User: The target is acyl carrier protein from the yeast Hanseniaspora, and the binder is a nanobody.

Target sequence: MFRQIARLSTQQFRQPLTRLAYTPARFYATKQELVSDKLNDIVKTFVEEKGIKLPTALNDNMKLNEDLKLDSLDKVELIVAIEEEFELEINDEASDSFENLSQIKTFLNEKS

Starting nanobody: EVQLVESGGGLVQAGGSLRLSCVASGIDIRYDLLAWYRQPPGNERDWVATIVFKITQYADSVKGRFTVSRDNAKNTLYLQMNSLEPEDTATYYCWDDDRRIWGQGTLVTVSS

Co-folded model of the target and the binder:
């Protein structure tokens, strides 16, 4: 992988190397935090609209079927809701692989 | 060859509007957390706004006046600046948080 070398070479001609090392102060939530919060909101709303009462607050280890009580049709509908809110497509192989919330969050954070 | 290029800066009277653009090349910014920063003369770079997916965040000083958006088909980040004040005078930079790269900046001067 040569991205680091190419990035450094390109940026050297724009400004002194000190600009390449500059990392801005972060006053905003991270991508991971925003994705997690948004997905939790989607799942919570979805479960409430289905009339499913959860025994505990949502956590990442909850399984879609066993803990969230979602059947196969519910899972498809949830994936569509996620696709709409994140403006992306989730292919059948990926969507079929999701067993818990953590896996979905990982998928969304690794999208690039 | 990877770069972010800002444009749309210029001289504008207080109360006016400008739209800044940041075009990405060599990378796809569709899923990245993107931000606008600004550097007033003689000061540090300050965070202005952030966008990832449909989620936006704004510094208190610009809320209600500035709007961040993106056009994924054009691989472009925008900042619509309304009701400009002399205190908004700065060089505006786009920042790709996922890839840790800066644009070169575009100067905005707001005269009273």
């Amino acid at each position: 992988m040569f991205r680091q070398i190419a990035r450094l070479s390109t940026q050297q001609f724009r400004q002194p190397l000190t600009r390449l090392a500059y990392t801005p102060a972060r006053f905003y939530a991270t991508k991971q935090e925003l994705v997690s919060d948004k997905l939790n909101d989607i799942v919570k709303t979805f479960v409430e609209e289905k009339g499913i009462k959860l025994p505990t607050a949502l956590n990442d280890n909850m399984k879609l079927n066993e803990d969230l009580k979602l059947d196969s049709l519910d899972k498809v509908e949830l994936i569509v809701a996620i696709e709409e809110e994140f403006e992306l497509e989730i292919n059948d192989e990926a969507s079929d692989s999701f067993e818990n919330l953590s896996q979905i969050k990982t998928f969304l954070n690794e999208k690039s | 060859e990877v770069q972010l290029v800002e444009s749309g800066g210029g001289l504008v009277q207080a109360g006016g509007s400008l739209r800044l653009s940041c075009v990405a090349s060599g990378i796809d910014i569709r899923y990245d957390l993107l931000a606008w920063y600004r550097q007033p003369p003689g000061n540090e770079r300050d965070w202005v706004a952030t966008i990832v997916f449909k989620i936006t965040q704004y510094a208190d000083s610009v809320k209600g006046r500035f709007t961040v958006s993106r056009d994924n088909a054009k691989n472009t980040l925008y900042l619509q600046m309304n009701s400009l004040e002399p205190e908004d005078t700065a060089t505006y930079y786009c920042w790709d948080d996922d890839r840790r790269i800066w644009g070169q900046g575009t100067l905005v001067t707001v005269s009273s």

What is the site like?

Model: It combines a target loop carrying R26, F27 and Y28, a helix presenting K31, L34, V35 and K38, and a patch formed by E84 to L88 and the C-terminal end. Numbering is sequential along each chain, not by an antibody scheme. All structures and binding outcomes here are predicted, not measured.

User: Treat the starting nanobody as the working design. Would you keep its F53W variant or drop it?

Model: Drop it; predicted binding suffers. In CDR2, F53 rests against target V35 and F86. Tryptophan keeps both and reaches target K31, but neighboring binder V52 loses target L34. The larger ring may fit less comfortably, despite some added contacts elsewhere.

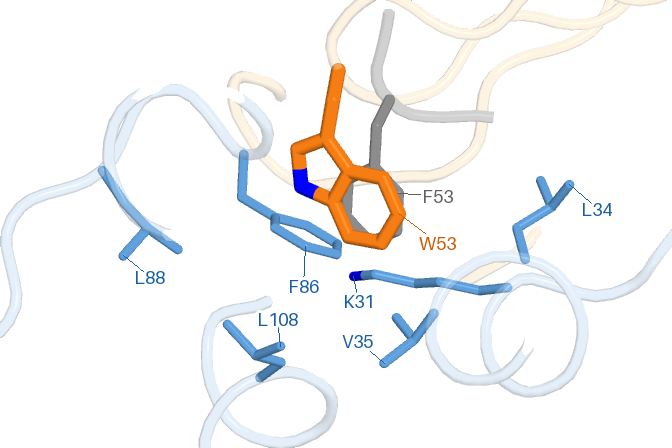
F53W is shown with the old side chain gray, the new one orange, and target residues including K31, V35 and F86 blue. Only one of the repeated predictions is pictured each time, with dashes for its possible hydrogen bonds; the discussion ignores those that don't recur across predictions.

User: True or false: compared with the working design, Y31F, F53Y and R100K together change binding very little.

Model: True, as modelled, so they are not carried forward. In CDR1, F31 keeps the tyrosine's contacts. Y53 adds target L88 and a hydrogen bond to the target L108 backbone. In CDR3, K100 gives up arginine's hydrogen bond to target T23 and sits near the like charge of target R26. The pose shifts, and gains and losses may cancel.

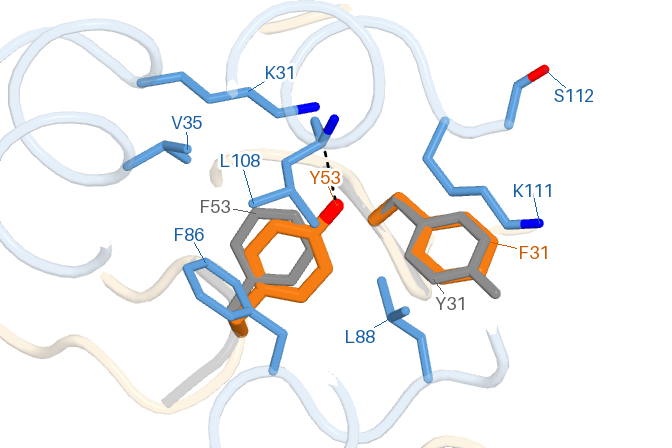
Y31F and F53Y are overlaid near target K31, V35, F86, L88 and L108.

User: If we make T50I, do we lose affinity?

Model: No, predicted affinity is kept. Either side chain at this CDR2 position lies against target Y28. That ring gains a hydrogen bond from binder Y37 and loses contact with binder Q57. With no clear benefit, T50 stays.

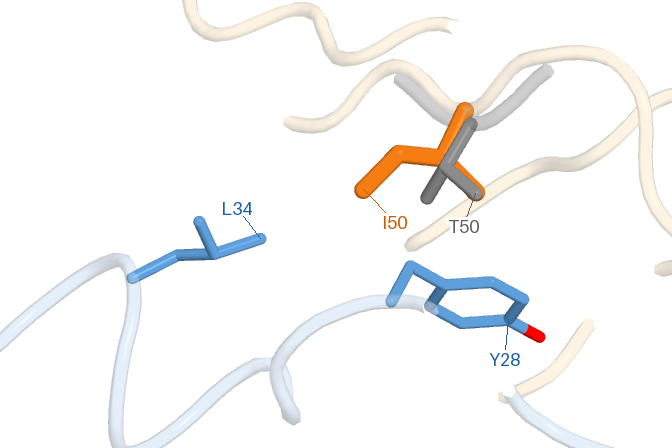
T50I is shown beside target Y28 and L34.

User: Would T50Y be considered an affinity-maturing mutation?

Model: No, it erodes predicted affinity. Tyrosine reaches target L34 as well as Y28, but the pose shifts and binder Q57 loses both residues, along with its hydrogen bond to the target A29 backbone. The ring plausibly crowds out a useful neighbor.

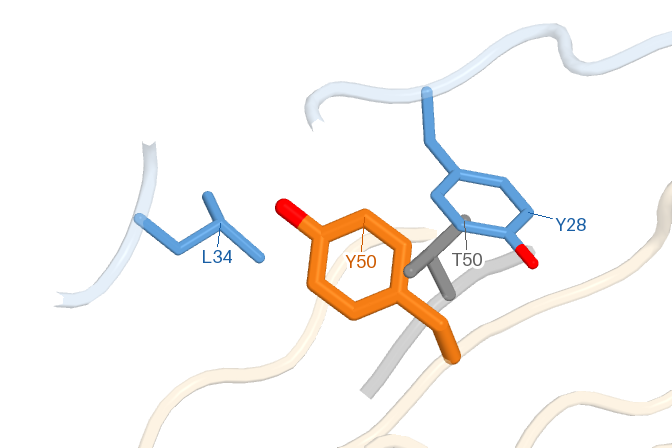
T50Y is shown beside target Y28 and L34.

User: After R99H, how well does this nanobody bind?

Model: Probably about as well as before, by the prediction. Neither arginine nor histidine at this CDR3 position makes lasting contact with the target, which may explain the indifference. R99 remains.

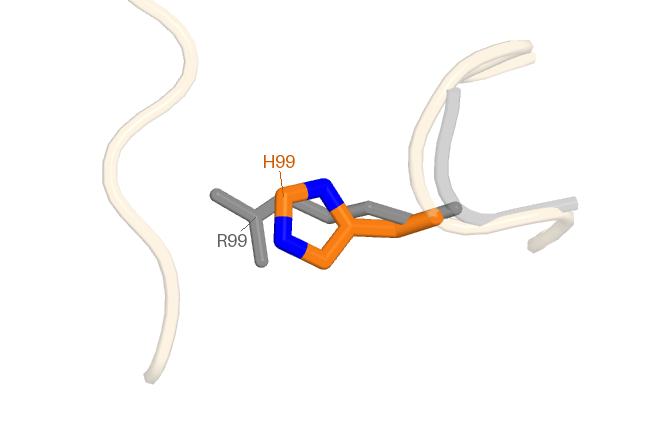
R99H is overlaid with no target residue close enough to draw.

User: Tell me whether combining I55P, D97A and R99K affects binding.

Model: It seems to: predicted binding weakens sharply, and the variant cannot be placed reliably. In the working design, CDR2 residue I55 touches target L34 and K38, while CDR3 residue D97 forms a salt bridge with target R26 and a hydrogen bond to Y28. Alanine removes that charge and proline constrains the backbone, but this step cannot separate the mutations' effects.

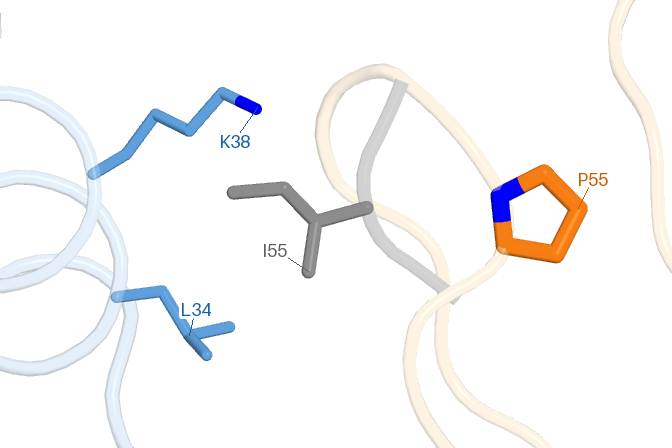
I55P is laid onto the earlier pose beside target L34 and K38.

User: Would you keep or drop a variant with Y31H, L33A and D98E?

Model: Drop it; modelled binding suffers. In CDR1, H31 loses target L88, while A33 loses target Y28 and only grazes K31. In CDR3, E98 preserves the salt bridge to target K31 and adds a hydrogen bond to S112. The pose shifts, and lost hydrophobic packing may outweigh the polar gain.

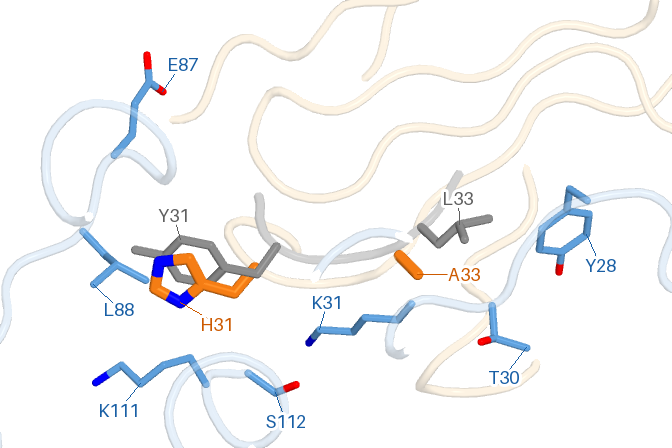
Y31H and L33A are shown with target Y28, K31, L88, K111 and S112.

User: True or false: Q57I, D97W and R99W together change binding very little.

Model: False; predicted binding deteriorates. In CDR2, I57 keeps target L34 but loses Y28 and the A29 backbone bond, which its nonpolar side chain cannot make. W97 trades its bonds to target R26 and Y28 for contact with P24, and W99 finds no stable partner. Losing these polar links probably contributes.

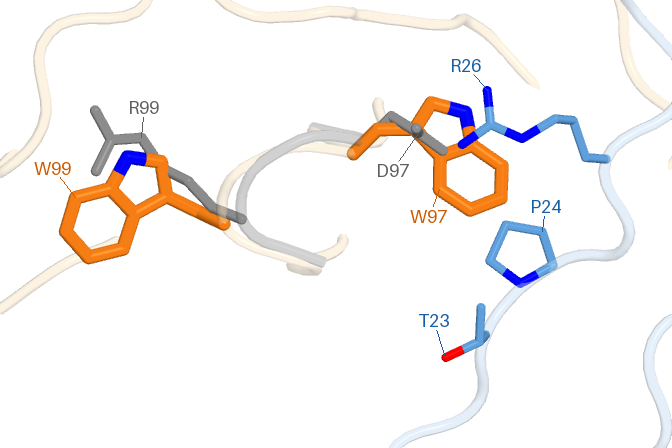
D97W and R99W are overlaid near target T23, P24 and R26.

User: If we make I101V, do we lose affinity?

Model: No, computed affinity holds. Isoleucine at this CDR3 position has no consistent target contact, and valine merely brushes target R19. The working design is still the starting sequence.

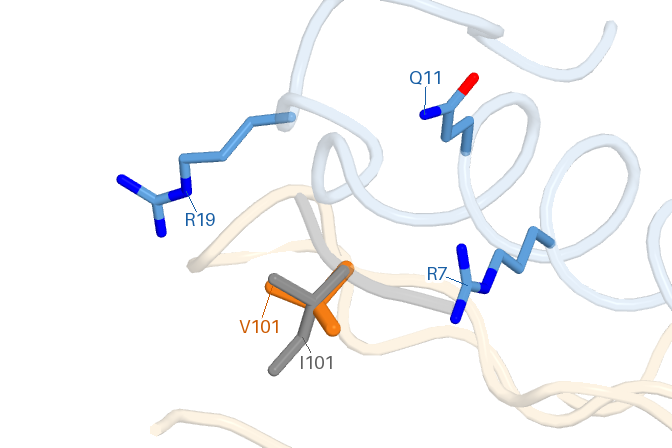
I101V is shown with target R7, Q11 and R19.

User: Would R30K, L33F and R100G together count as affinity maturation?

Model: Yes, they mature predicted affinity, and all three enter the working design. Where L33 touches target Y28 and K31, F33 lies against target T30, K31 and L34 in a shifted pose. Binder position 30, also in CDR1, has no regular partner either way. G100 loses the hydrogen bond to target T23 and only skims R14. Elsewhere, binder F53 gains target L88, and binder W102 lets go of target Y22. Aromatic packing against the helix is a plausible cause, but this step does not isolate it.

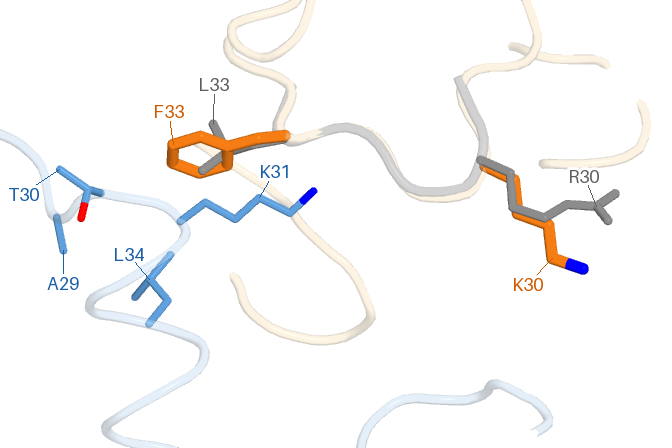
L33F and R30K are overlaid near target T30, K31 and L34.

User: After F33W, V52A and F53K, how well does it bind?

Model: Probably far less well; the prediction yields no trustworthy pose. These mutations enlarge the ring at binder position 33, shorten a CDR2 valine that touches target K31, and put a charge where F53 meets hydrophobic target V35, F86 and L88. Any of these could be responsible.

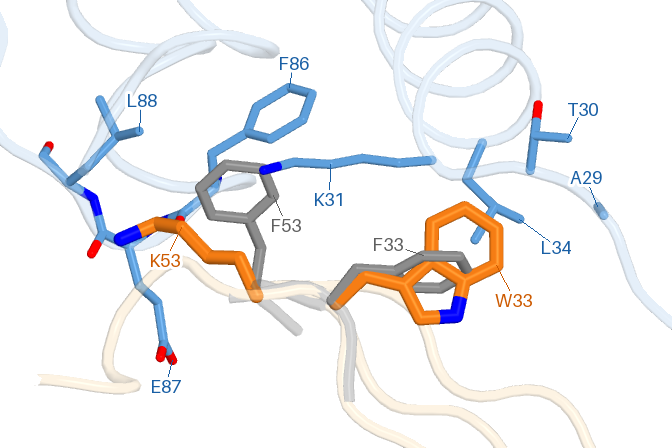
F33W and F53K are laid onto the earlier pose near target K31, L34, F86 and L88.

User: Tell me whether F53Y alone affects binding.

Model: It seems to: predicted binding improves, and Y53 joins the working design. As the pose shifts, the ring keeps target V35 and F86, exchanges L88 for L108, and hydrogen bonds to the L108 backbone. The hydroxyl apparently adds an anchor while preserving aromatic packing. The same bond appears earlier alongside Y31F and R100K without a net gain, so the surrounding sequence seems to matter.

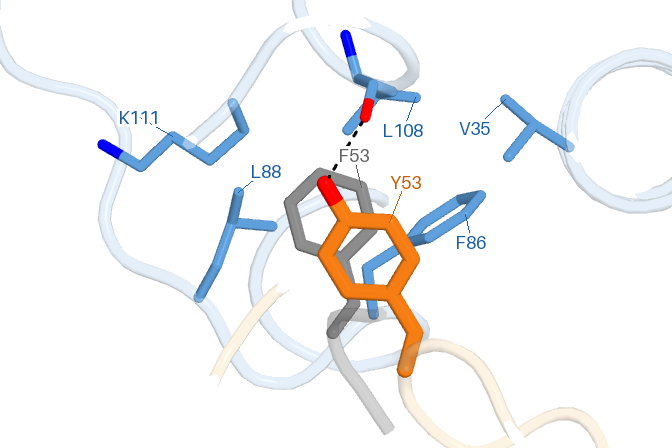
F53Y is shown with target V35, F86, L88 and L108.

User: Would you keep or drop a variant with Y31F, F33L and G100K?

Model: Drop it; predicted binding suffers badly. F31 keeps the same partners and K100 has no settled contact, but L33 loses target T30 and L34, retaining only Y28 and K31. Binder K54 also loses a salt bridge to target E87, and Y53 trades packing against target L108 for L88. Reduced helix coverage may contribute, though the contacts do not fully explain so large a drop.

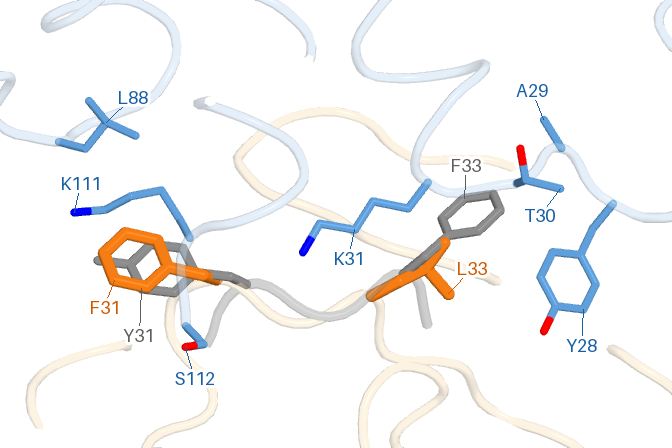
F33L and Y31F are shown with target Y28, T30, K31, L88 and K111.

User: True or false: compared with the working design, D97E changes binding very little.

Model: False; modelled binding deteriorates severely, leaving no dependable pose. Glutamate keeps the charge that D97 offers target R26 but is one methylene longer. Since this mutation stands alone, it suggests that reach and geometry matter here, and charge is not enough.

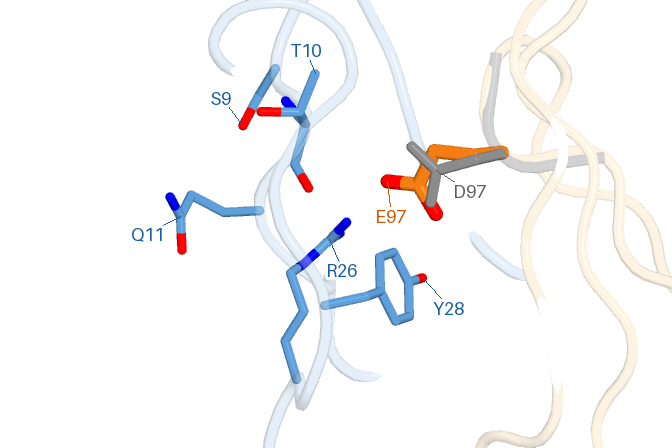
D97E is laid onto the earlier pose near target R26 and Y28.

User: If we make Y31F by itself, do we lose affinity?

Model: No, affinity is expected to hold. Despite a shifted pose, phenylalanine still meets target L88, K111 and S112 and keeps the backbone hydrogen bond to target K31. This hydroxyl appears dispensable, but removing it brings no clear gain, so Y31 stays.

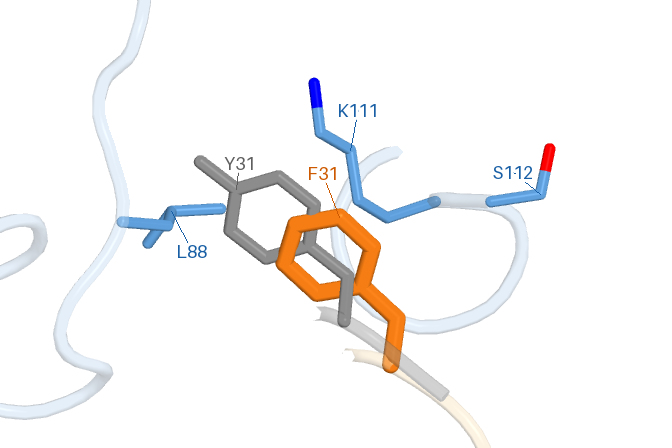
Y31F is shown with target L88, K111 and S112.

User: Would Y53F, I55G and D97T together be affinity-maturing?

Model: No, they greatly erode predicted affinity, and no convincing pose emerges. They remove the hydroxyl that bonds to target L108, the side chain lying against target L34 and K38, and the charge paired with target R26. Their individual costs cannot be separated.

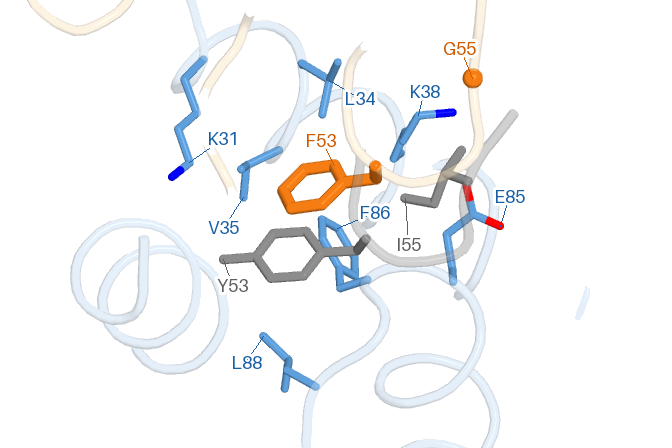
Y53F and I55G are shown with target L34, V35, K38 and F86.

User: After Y31K, Y53G and Q57Y, how well does it bind?

Model: Probably much less well, with no reliable placement predicted. The binder loses the rings that cover target L88, V35 and F86, and a bulky ring replaces the glutamine that bonds to the target A29 backbone. Lost packing and crowding are both possible causes.

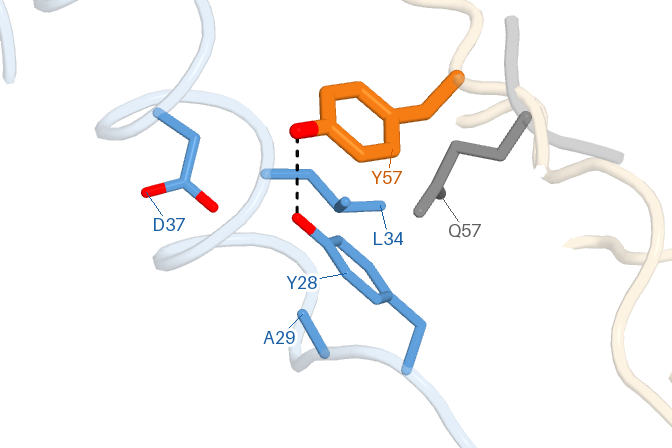
Q57Y is shown with target Y28, A29, L34 and D37.

User: Which design is best overall?

Model: The one carrying R30K, L33F, F53Y and R100G. It is predicted to bind better than the start, with moderate confidence in its interface.

Final nanobody: EVQLVESGGGLVQAGGSLRLSCVASGIDIKYDFLAWYRQPPGNERDWVATIVYKITQYADSVKGRFTVSRDNAKNTLYLQMNSLEPEDTATYYCWDDDRGIWGQGTLVTVSS

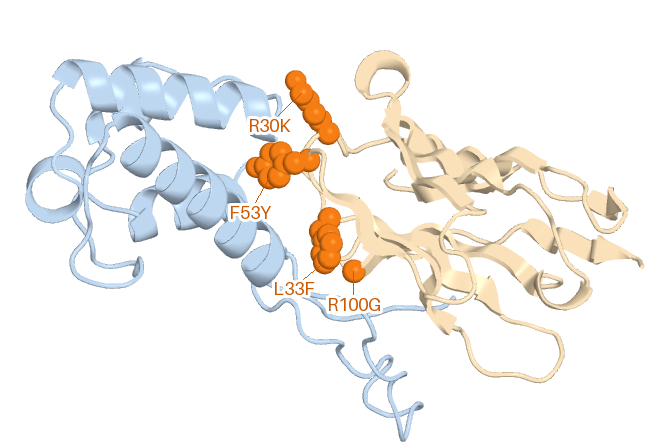
The final complex shows the target pale blue and the binder pale orange, with side chains that differ from the start as orange spheres.

User: What does this target want from a binder?

Model: The predictions favor aromatic rings at three binder positions: phenylalanine at 33 against target Y28, T30, K31 and L34, though it is never tested alone; tyrosine at 53 against target V35 and F86, bonding to the L108 backbone; and tyrosine or phenylalanine at 31 against target L88 and the C-terminus.

They also favor aspartate at binder position 97, paired with target R26. Less directly, they support keeping binder Q57 for the target A29 backbone and binder I55 for target L34 and K38. Framework Y37 and W47 meet target Y28, while binder K54 and D98 pair with target E87 and K31, respectively.

Binder positions 99 and 101 tolerate the modest single mutations tried, and position 50 accepts isoleucine. The predictions argue against tyrosine at 50, tryptophan at 53, combinations that strip away hydrophobic packing, and replacing D97, even with glutamate.